# Side-chain swaps in an antibody Fv against a peptidyl-prolyl cis-trans isomerase

The target is a peptidyl-prolyl cis-trans isomerase. Its site consists mostly of β-strands, with adjoining loops, and mixes hydrophobic and charged side chains.

Target sequence: MSQVKANDTVKVHYTGKLKANGQVFDTSAEREPLEAQLGQGALIPGFEKGLVDMKVNEKKTIEIPKEEAYGEVMKELFHKVPKDQLPGEIKPEVGMGLMAQNPDGTERQLRVAQVEDDHIIVDANHPLAGQDLVFELEVVGIN

Starting Fv: VH: QITLKESGPTLVKPTQTLTLTCTVSGFSLSPARIHWIRQPPGKALEWLGVIYFNGLADYNAAFMSRLTITKDNSKNQVVLTMNNMDPVDTATYYCARSYELEPYLDYWGQGTLVTVSS VL: DIQMTQSPSSLSASVGDRVTITCKASQDIRRYLAWYQQKPGKAPKLLIYDASYRFTGVPDRFSGSGYGTDFTFTISSLQPEDIATYFCQQYYSYPYTFGQGTKLEIK

Folding the sequences together gives this model.
Amino acid sequence: MSQVKANDTVKVHYTGKLKANGQVFDTSAEREPLEAQLGQGALIPGFEKGLVDMKVNEKKTIEIPKEEAYGEVMKELFHKVPKDQLPGEIKPEVGMGLMAQNPDGTERQLRVAQVEDDHIIVDANHPLAGQDLVFELEVVGIN
Amino acid sequence: QITLKESGPTLVKPTQTLTLTCTVSGFSLSPARIHWIRQPPGKALEWLGVIYFNGLADYNAAFMSRLTITKDNSKNQVVLTMNNMDPVDTATYYCARSYELEPYLDYWGQGTLVTVSS
Amino acid sequence: DIQMTQSPSSLSASVGDRVTITCKASQDIRRYLAWYQQKPGKAPKLLIYDASYRFTGVPDRFSGSGYGTDFTFTISSLQPEDIATYFCQQYYSYPYTFGQGTKLEIK
């Protein structure tokens, strides 16, 4: 039976969960399988590693440490923003999204992490940063 | 069958708050991302924001001072709230679905036209 | 914001013609580009994702290509039911941004 190799195009069904509490953050259930070519940097490293050597119709559960997924929560990606620098109509709440401009002119997403009397703390980390992940995989095709 | 359906008022007066509900069926809302997009008459589509699996949201900076997206997984609903509506906010409003590993917008609702006028 | 410049803005072609629409991103978006079809009064429908992959159920006359900043959408043999507006969209970064659209008519 063919096995998944580096640079193959793979069709895979998956369900992704947070290791800590089992919360599902993504699934291909009731959808077409994900079709992706490996070795293109499009997938998180742990997901690609987990697919290598799988056979068609094989089911596998993998754990992906945060270092091979979305990384650690980085303290330097939290910022203090004075409330008087916010548009006057904003009532900041924890979890509220904001947009800021990077030094190179590109835009980035921020989220309100904490609201204090005269300022907010915003978080520029990926929503899955700091999370170890569990993926349930089923390879349904190798091309 | 996968469906998303926008519902809410079709006429809003300037300064009022718009509340739209996206009701989904044929898939589990919980792990999905739901986006809001609008299309002013005769103009390009504008992305408004997205809500994630865990209830966090990201917004387009142009709208974030007026915009809140929330969800209730038990009702299969995502709610858009947009404050201080203006005639320039007249548009067809859509909700659409994506996933973390497949971030493109695969299925869209049929849209609802919201007119802002006195 | 990443600007998506689409051309042409309108196009008239005959049944059976090869139709080509282009989309240019203001910065490198790698392959994170989708193409949509929108008929009057209807929801957009996804045709192409990741620049070149056909979405489920999309006829093989529809194709896409490109990487980085320059992208092409092709209808290899135009059919009467292809009358619609077509637009590109980047999903490399938020905010997601859209081309202004190409209105395709059959002459």

All structures and effects on binding described here are computed, not measured. Numbering is sequential along each chain. Binder residues are marked VH or VL, and unmarked residues belong to the target. Each candidate is built on and compared with the working design, the best so far, which is initially the starting Fv.

## 1. VH P31S + VL Y32V

VH P31S + VL Y32V is predicted to be harmful and is dropped. In CDR-H1, VH Pro31 lies against Val24, Phe25, Asp26 and Thr27, whereas serine reaches only Val24. VL Tyr32 has just a glancing contact with Ala42 to lose, so removing the proline ring is the likelier cause.

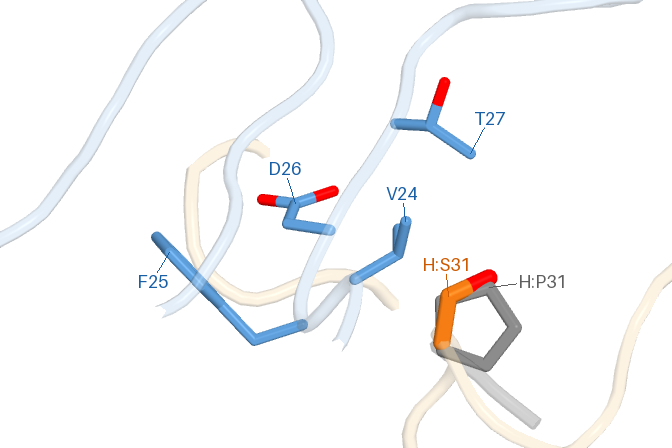
VH P31S beside Val24 to Thr27, with the old side chain gray, the new one orange and target residues blue. These views use one predicted model apiece and draw its polar contacts as dashes; only those that persist from model to model count as bonds in the text.

## 2. VH L56F + VH D58L

VH L56F + VH D58L is predicted to be harmless but no better, and the working design stands. In CDR-H2, VH Phe56 adds Pro127 to its Arg111 contact, while VH Leu58 keeps Gln109 but gives up the aspartate's salt bridge to Arg111. Gain and loss may cancel.

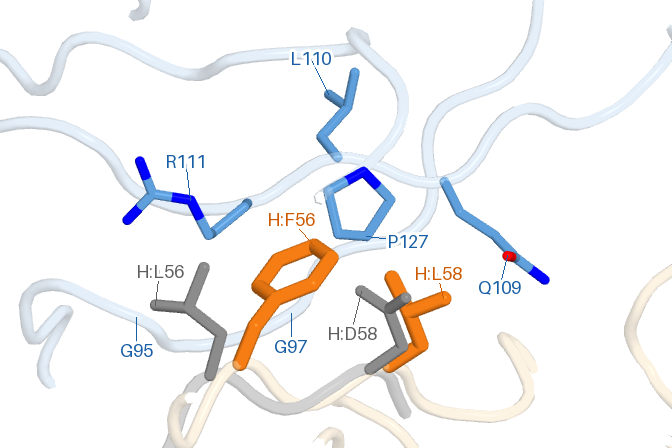
VH L56F + VH D58L near Gln109, Arg111 and Pro127.

## 3. VH D58L + VH E100G

VH D58L + VH E100G ranks far lower and is discarded. The complex cannot be modelled reliably, so its contacts are unknown. Beforehand, VH Glu100 in CDR-H3 hydrogen-bonds to Tyr70 and His126 and touches Phe25, Asp26 and Leu128. Since candidate 2 tolerates VH D58L, suspicion falls on glycine, which removes that side chain and may loosen the loop.

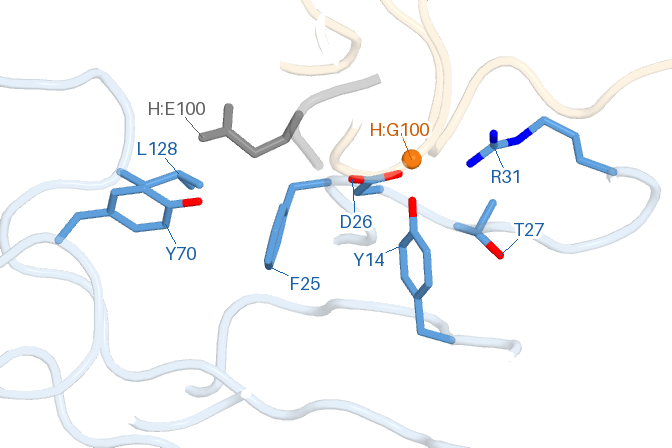
VH E100G, laid onto the earlier design's pose, near Phe25, Asp26, Tyr70 and Leu128.

## 4. VL Y53F

VL Y53F leaves predicted binding about the same and is not kept. Either ring rests against Glu35, suggesting that this CDR-L2 hydroxyl contributes little.

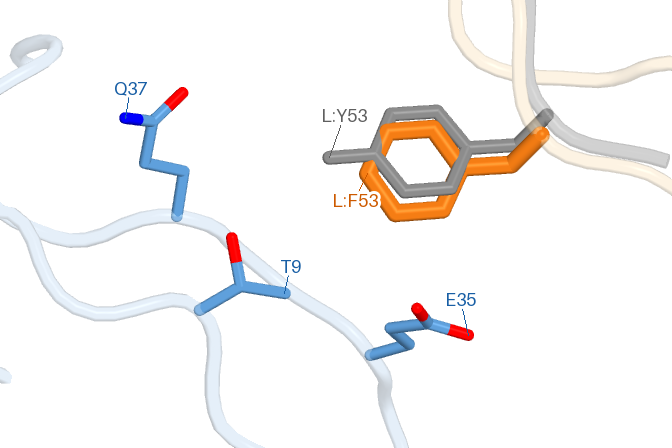
VL Y53F near Thr9, Glu35 and Gln37.

## 5. VH L56W + VL Y53R

VH L56W + VL Y53R is expected to enhance affinity and becomes the working design. VH Trp56 spans Arg111 and Pro127, where leucine meets only Arg111. VL Arg53 keeps the Glu35 contact and adds a salt bridge that neither aromatic ring could offer. Either swap could account for the gain.

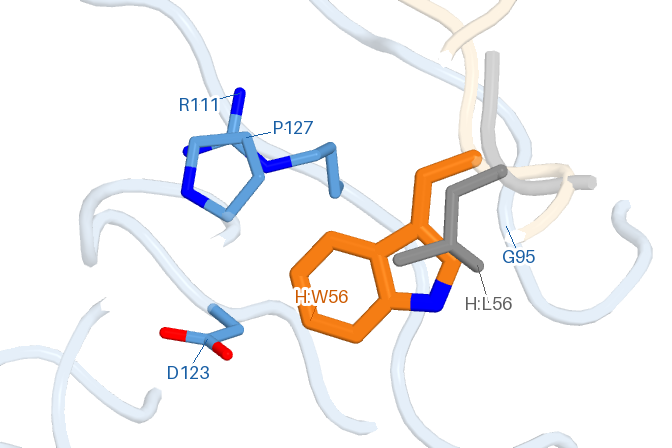
VH L56W near Gly95, Arg111 and Pro127.

## 6. VH A57V + VH D58L

With VH A57V + VH D58L, the modelled interaction gets stronger, and both swaps are kept. VH Val57 extends alanine's backbone pairing with Gly95 to include Gly97. VH Leu58 trades the Arg111 salt bridge for contact with Gly97 and Met99, retaining Gln109. Valine favors extended backbones and may help seat the leucine, which touches only Gln109 in candidate 2.

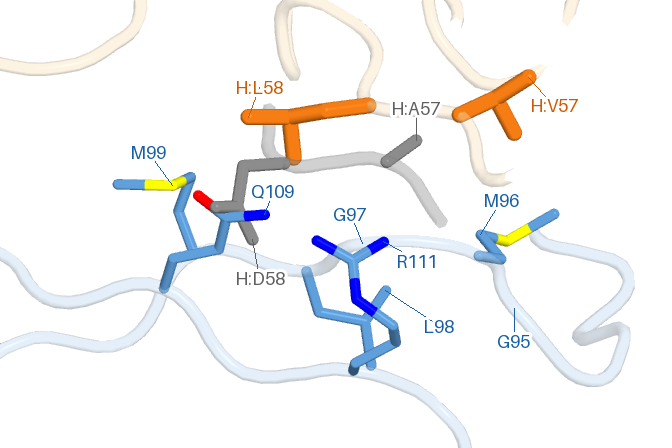
VH A57V + VH D58L beside Gly95, Gly97, Met99, Gln109 and Arg111.

## 7. VH F53W

VH F53W gives a better predicted binder and is carried forward. Tryptophan keeps phenylalanine's contacts with Gln23, Phe25 and Leu128 and recovers Leu18, lost in candidate 6. The larger ring probably covers this mostly hydrophobic patch more fully. Elsewhere, CDR-H3 gains contacts with Thr27 and Leu34, while VH Pro31 lets go of Asp26 and Thr27.

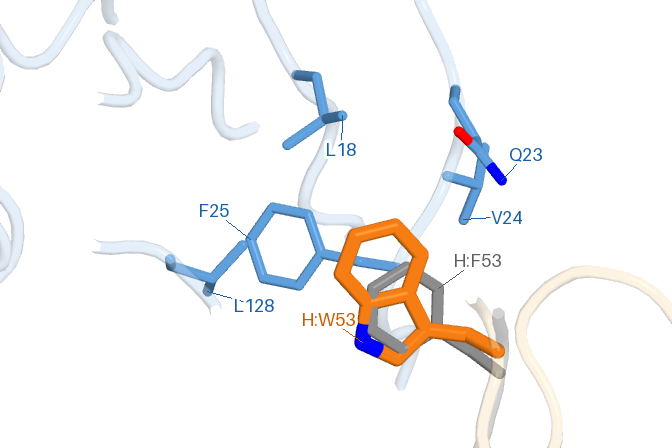
VH F53W among Leu18, Gln23, Phe25 and Leu128.

## 8. VH Y52R + VH Y99F

VH Y52R + VH Y99F is expected to reduce affinity sharply and is rejected. VH Tyr52 hydrogen-bonds to Gln109, but arginine only grazes Gln109 and Pro127. VH Phe99 preserves tyrosine's contacts with Thr27 and Arg31. This points toward VH Y52R, although a cost from the other swap cannot be excluded.

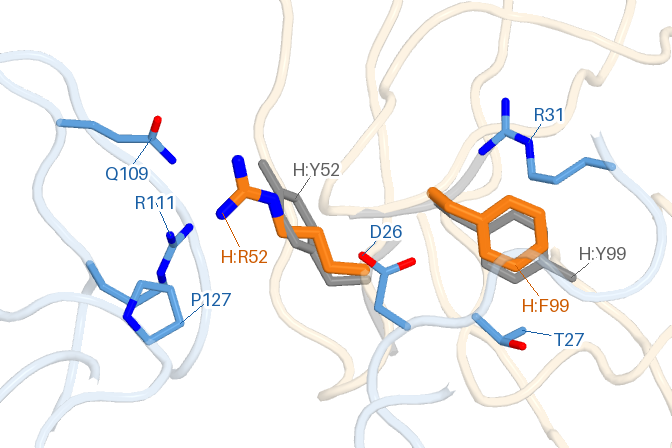
VH Y52R + VH Y99F with Thr27, Arg31, Gln109 and Pro127.

## 9. VH W56L + VH L58D

VH W56L + VH L58D, which restores two starting residues, ranks lower and is not adopted. VH Leu56 touches the same residues as tryptophan. VH Asp58 regains the Arg111 salt bridge and hydrogen-bonds to Gln109, but loses Gly97 and Met99. Nonpolar coverage may be worth more here than polar bonds that must compete with water.

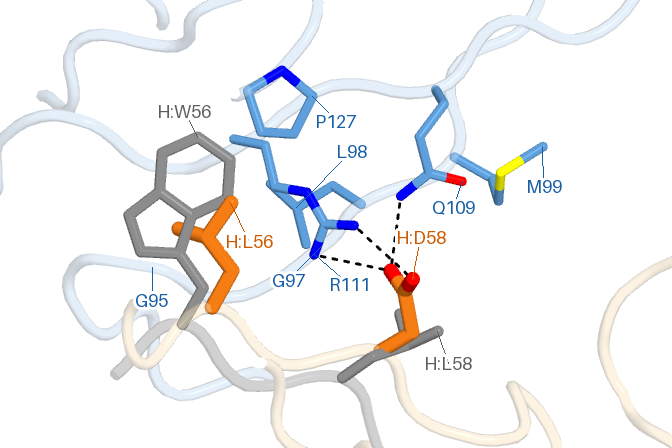
VH W56L + VH L58D near Gly97, Met99, Gln109, Arg111 and Pro127.

## 10. VH P31Y + VH V57G

VH P31Y + VH V57G is a far poorer predicted binder and is set aside. Its placement is too uncertain for contacts to explain the result. In the working design, VH Pro31 touches Val24, and VH Val57 lies against Met96 while pairing with Gly95 and Gly97. Glycine might destabilize that pairing, or tyrosine might be too bulky.

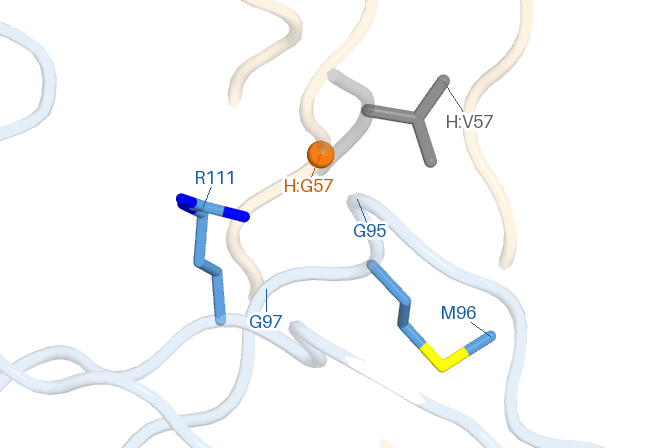
VH V57G beside Gly95, Met96, Gly97 and Arg111.

## 11. VH G26T + VH V57F

VH G26T + VH V57F is predicted to be helpful, and both swaps enter the working design. VH Phe57 retains valine's Met96 contact and backbone hydrogen bonds to Gly95, Gly97 and Arg111, and now also presses against Glu93 and Gly95. VH Thr26, like glycine, only brushes Glu30, so the ring is the more plausible contributor. In CDR-L3, VL Ser93 gains a hydrogen bond to Glu107, and VL Tyr94 meets Met99.

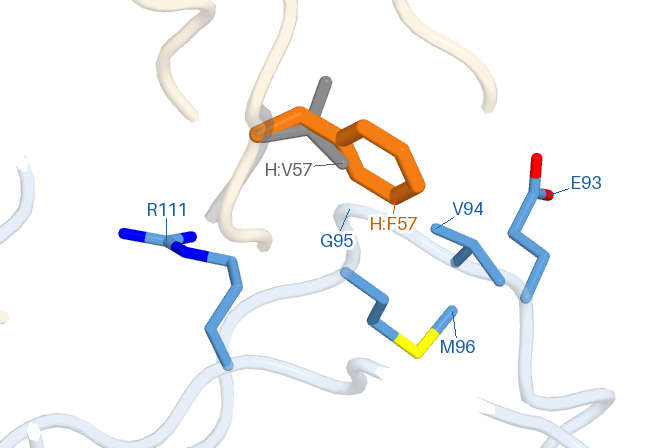
VH V57F near Glu93, Gly95, Met96 and Arg111.

## 12. VH W56L + VH Y99T

After VH W56L + VH Y99T, the modelled interaction gets much weaker, and neither swap is kept. VH Leu56 holds Arg111 but loses Gly95 and Pro127. VH Thr99 hydrogen-bonds to Asp26 and Arg31, yet lacks tyrosine's packing against Asp26 and Thr27. The new bonds apparently cannot make up for two aromatic surfaces.

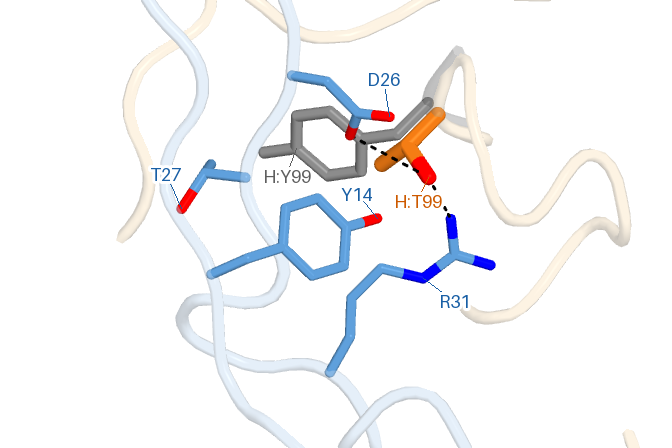
VH Y99T near Asp26, Thr27 and Arg31.

## 13. VH F57L + VL R53E

VH F57L + VL R53E is predicted to be very harmful and is dropped. VH Leu57 keeps the backbone pairing but loses the ring's contacts with Glu93, Gly95 and Met96, along with the bond to Arg111. VL Glu53 replaces the salt bridge to Glu35 with a nearby like charge. Lost packing and repulsion probably both contribute.

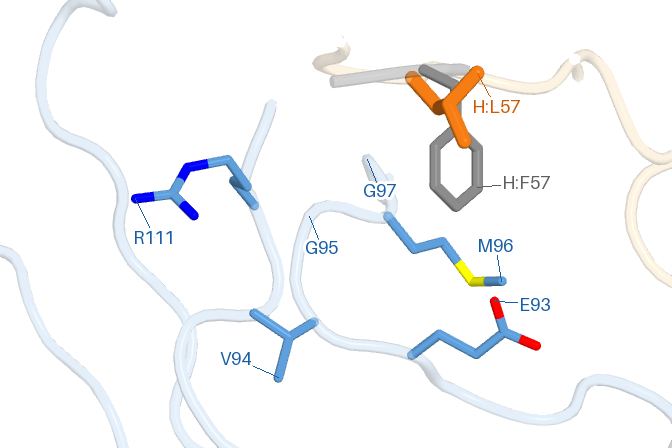
VH F57L beside Glu93, Gly95, Met96 and Gly97.

## 14. VH Y52S + VH Y99F

VH Y52S + VH Y99F ranks far lower, leaving the working design unchanged. VH Ser52 loses the Gln109 hydrogen bond and finds no lasting partner, while VH Phe99 keeps Arg31 but not Asp26 or Thr27. Candidate 8 also loses that bond, but both candidates carry VH Y99F, so the roles of the two tyrosines cannot be separated.

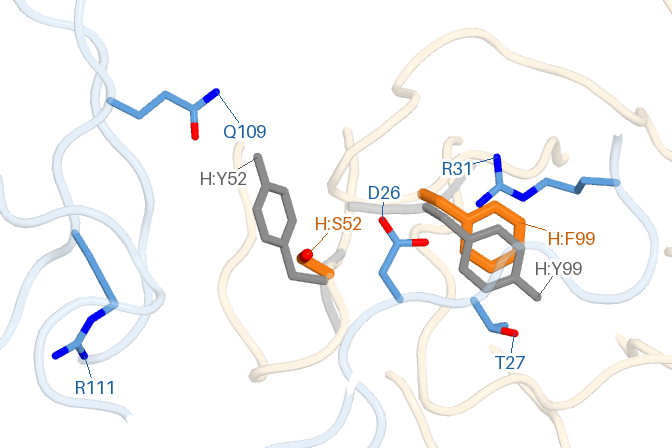
VH Y52S + VH Y99F with Asp26, Thr27, Arg31 and Gln109.

## 15. VL T56R + VL S93R

VL T56R + VL S93R leaves expected affinity essentially unchanged and is not retained. VL Arg56 gives up threonine's side-chain hydrogen bond to Glu32 but reaches Glu30 and Arg31. VL Arg93 turns a hydrogen bond with Glu107 into a salt bridge. The cost of desolvating and ordering two long side chains may offset these additions.

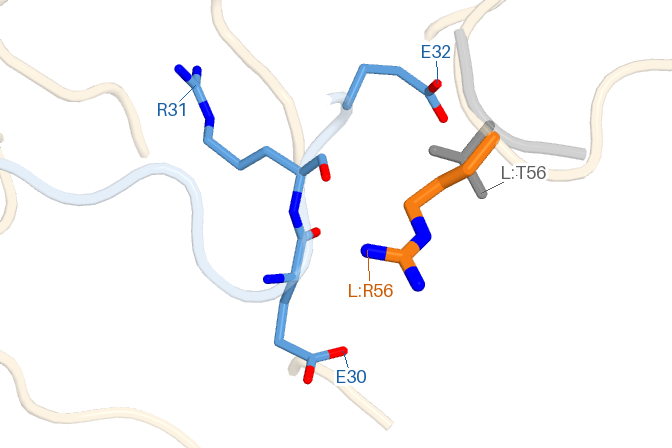
VL T56R near Glu30, Arg31 and Glu32.

## Final design and what the predictions favor

Candidate 11 is the best overall and a far better predicted binder than the start. It carries VH G26T + F53W + L56W + A57F + D58L and VL Y53R.

Final Fv: VH: QITLKESGPTLVKPTQTLTLTCTVSTFSLSPARIHWIRQPPGKALEWLGVIYWNGWFLYNAAFMSRLTITKDNSKNQVVLTMNNMDPVDTATYYCARSYELEPYLDYWGQGTLVTVSS VL: DIQMTQSPSSLSASVGDRVTITCKASQDIRRYLAWYQQKPGKAPKLLIYDASRRFTGVPDRFSGSGYGTDFTFTISSLQPEDIATYFCQQYYSYPYTFGQGTKLEIK

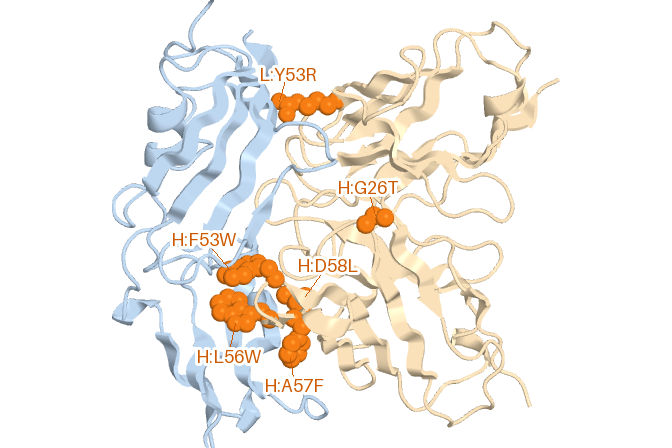
The final complex, with the target pale blue, the binder pale orange and side chains that differ from the start as orange spheres.

The predictions favor a largely aromatic CDR-H2 whose backbone pairs with Gly95 and Gly97. VH Trp53, the only gain traced to a single swap, covers Leu18, Phe25 and Leu128. Paired swaps support VH Trp56 over Arg111 and Pro127, VH Phe57 against Glu93 and Met96, nonpolar VH Leu58 beside Met99, and positively charged VL Arg53 facing Glu35.

They also favor keeping VH Pro31 against Val24, VH Tyr52 bonded to Gln109, and VH Tyr99 and VH Glu100 beside Asp26. Changes to avoid, all judged in pairs, include glycine at VH 57 or VH 100, smaller side chains in place of the VH interface aromatics, and an acid at VL 53. An added salt bridge or hydrogen bond does not reliably improve predicted binding, especially when it costs close nonpolar contact.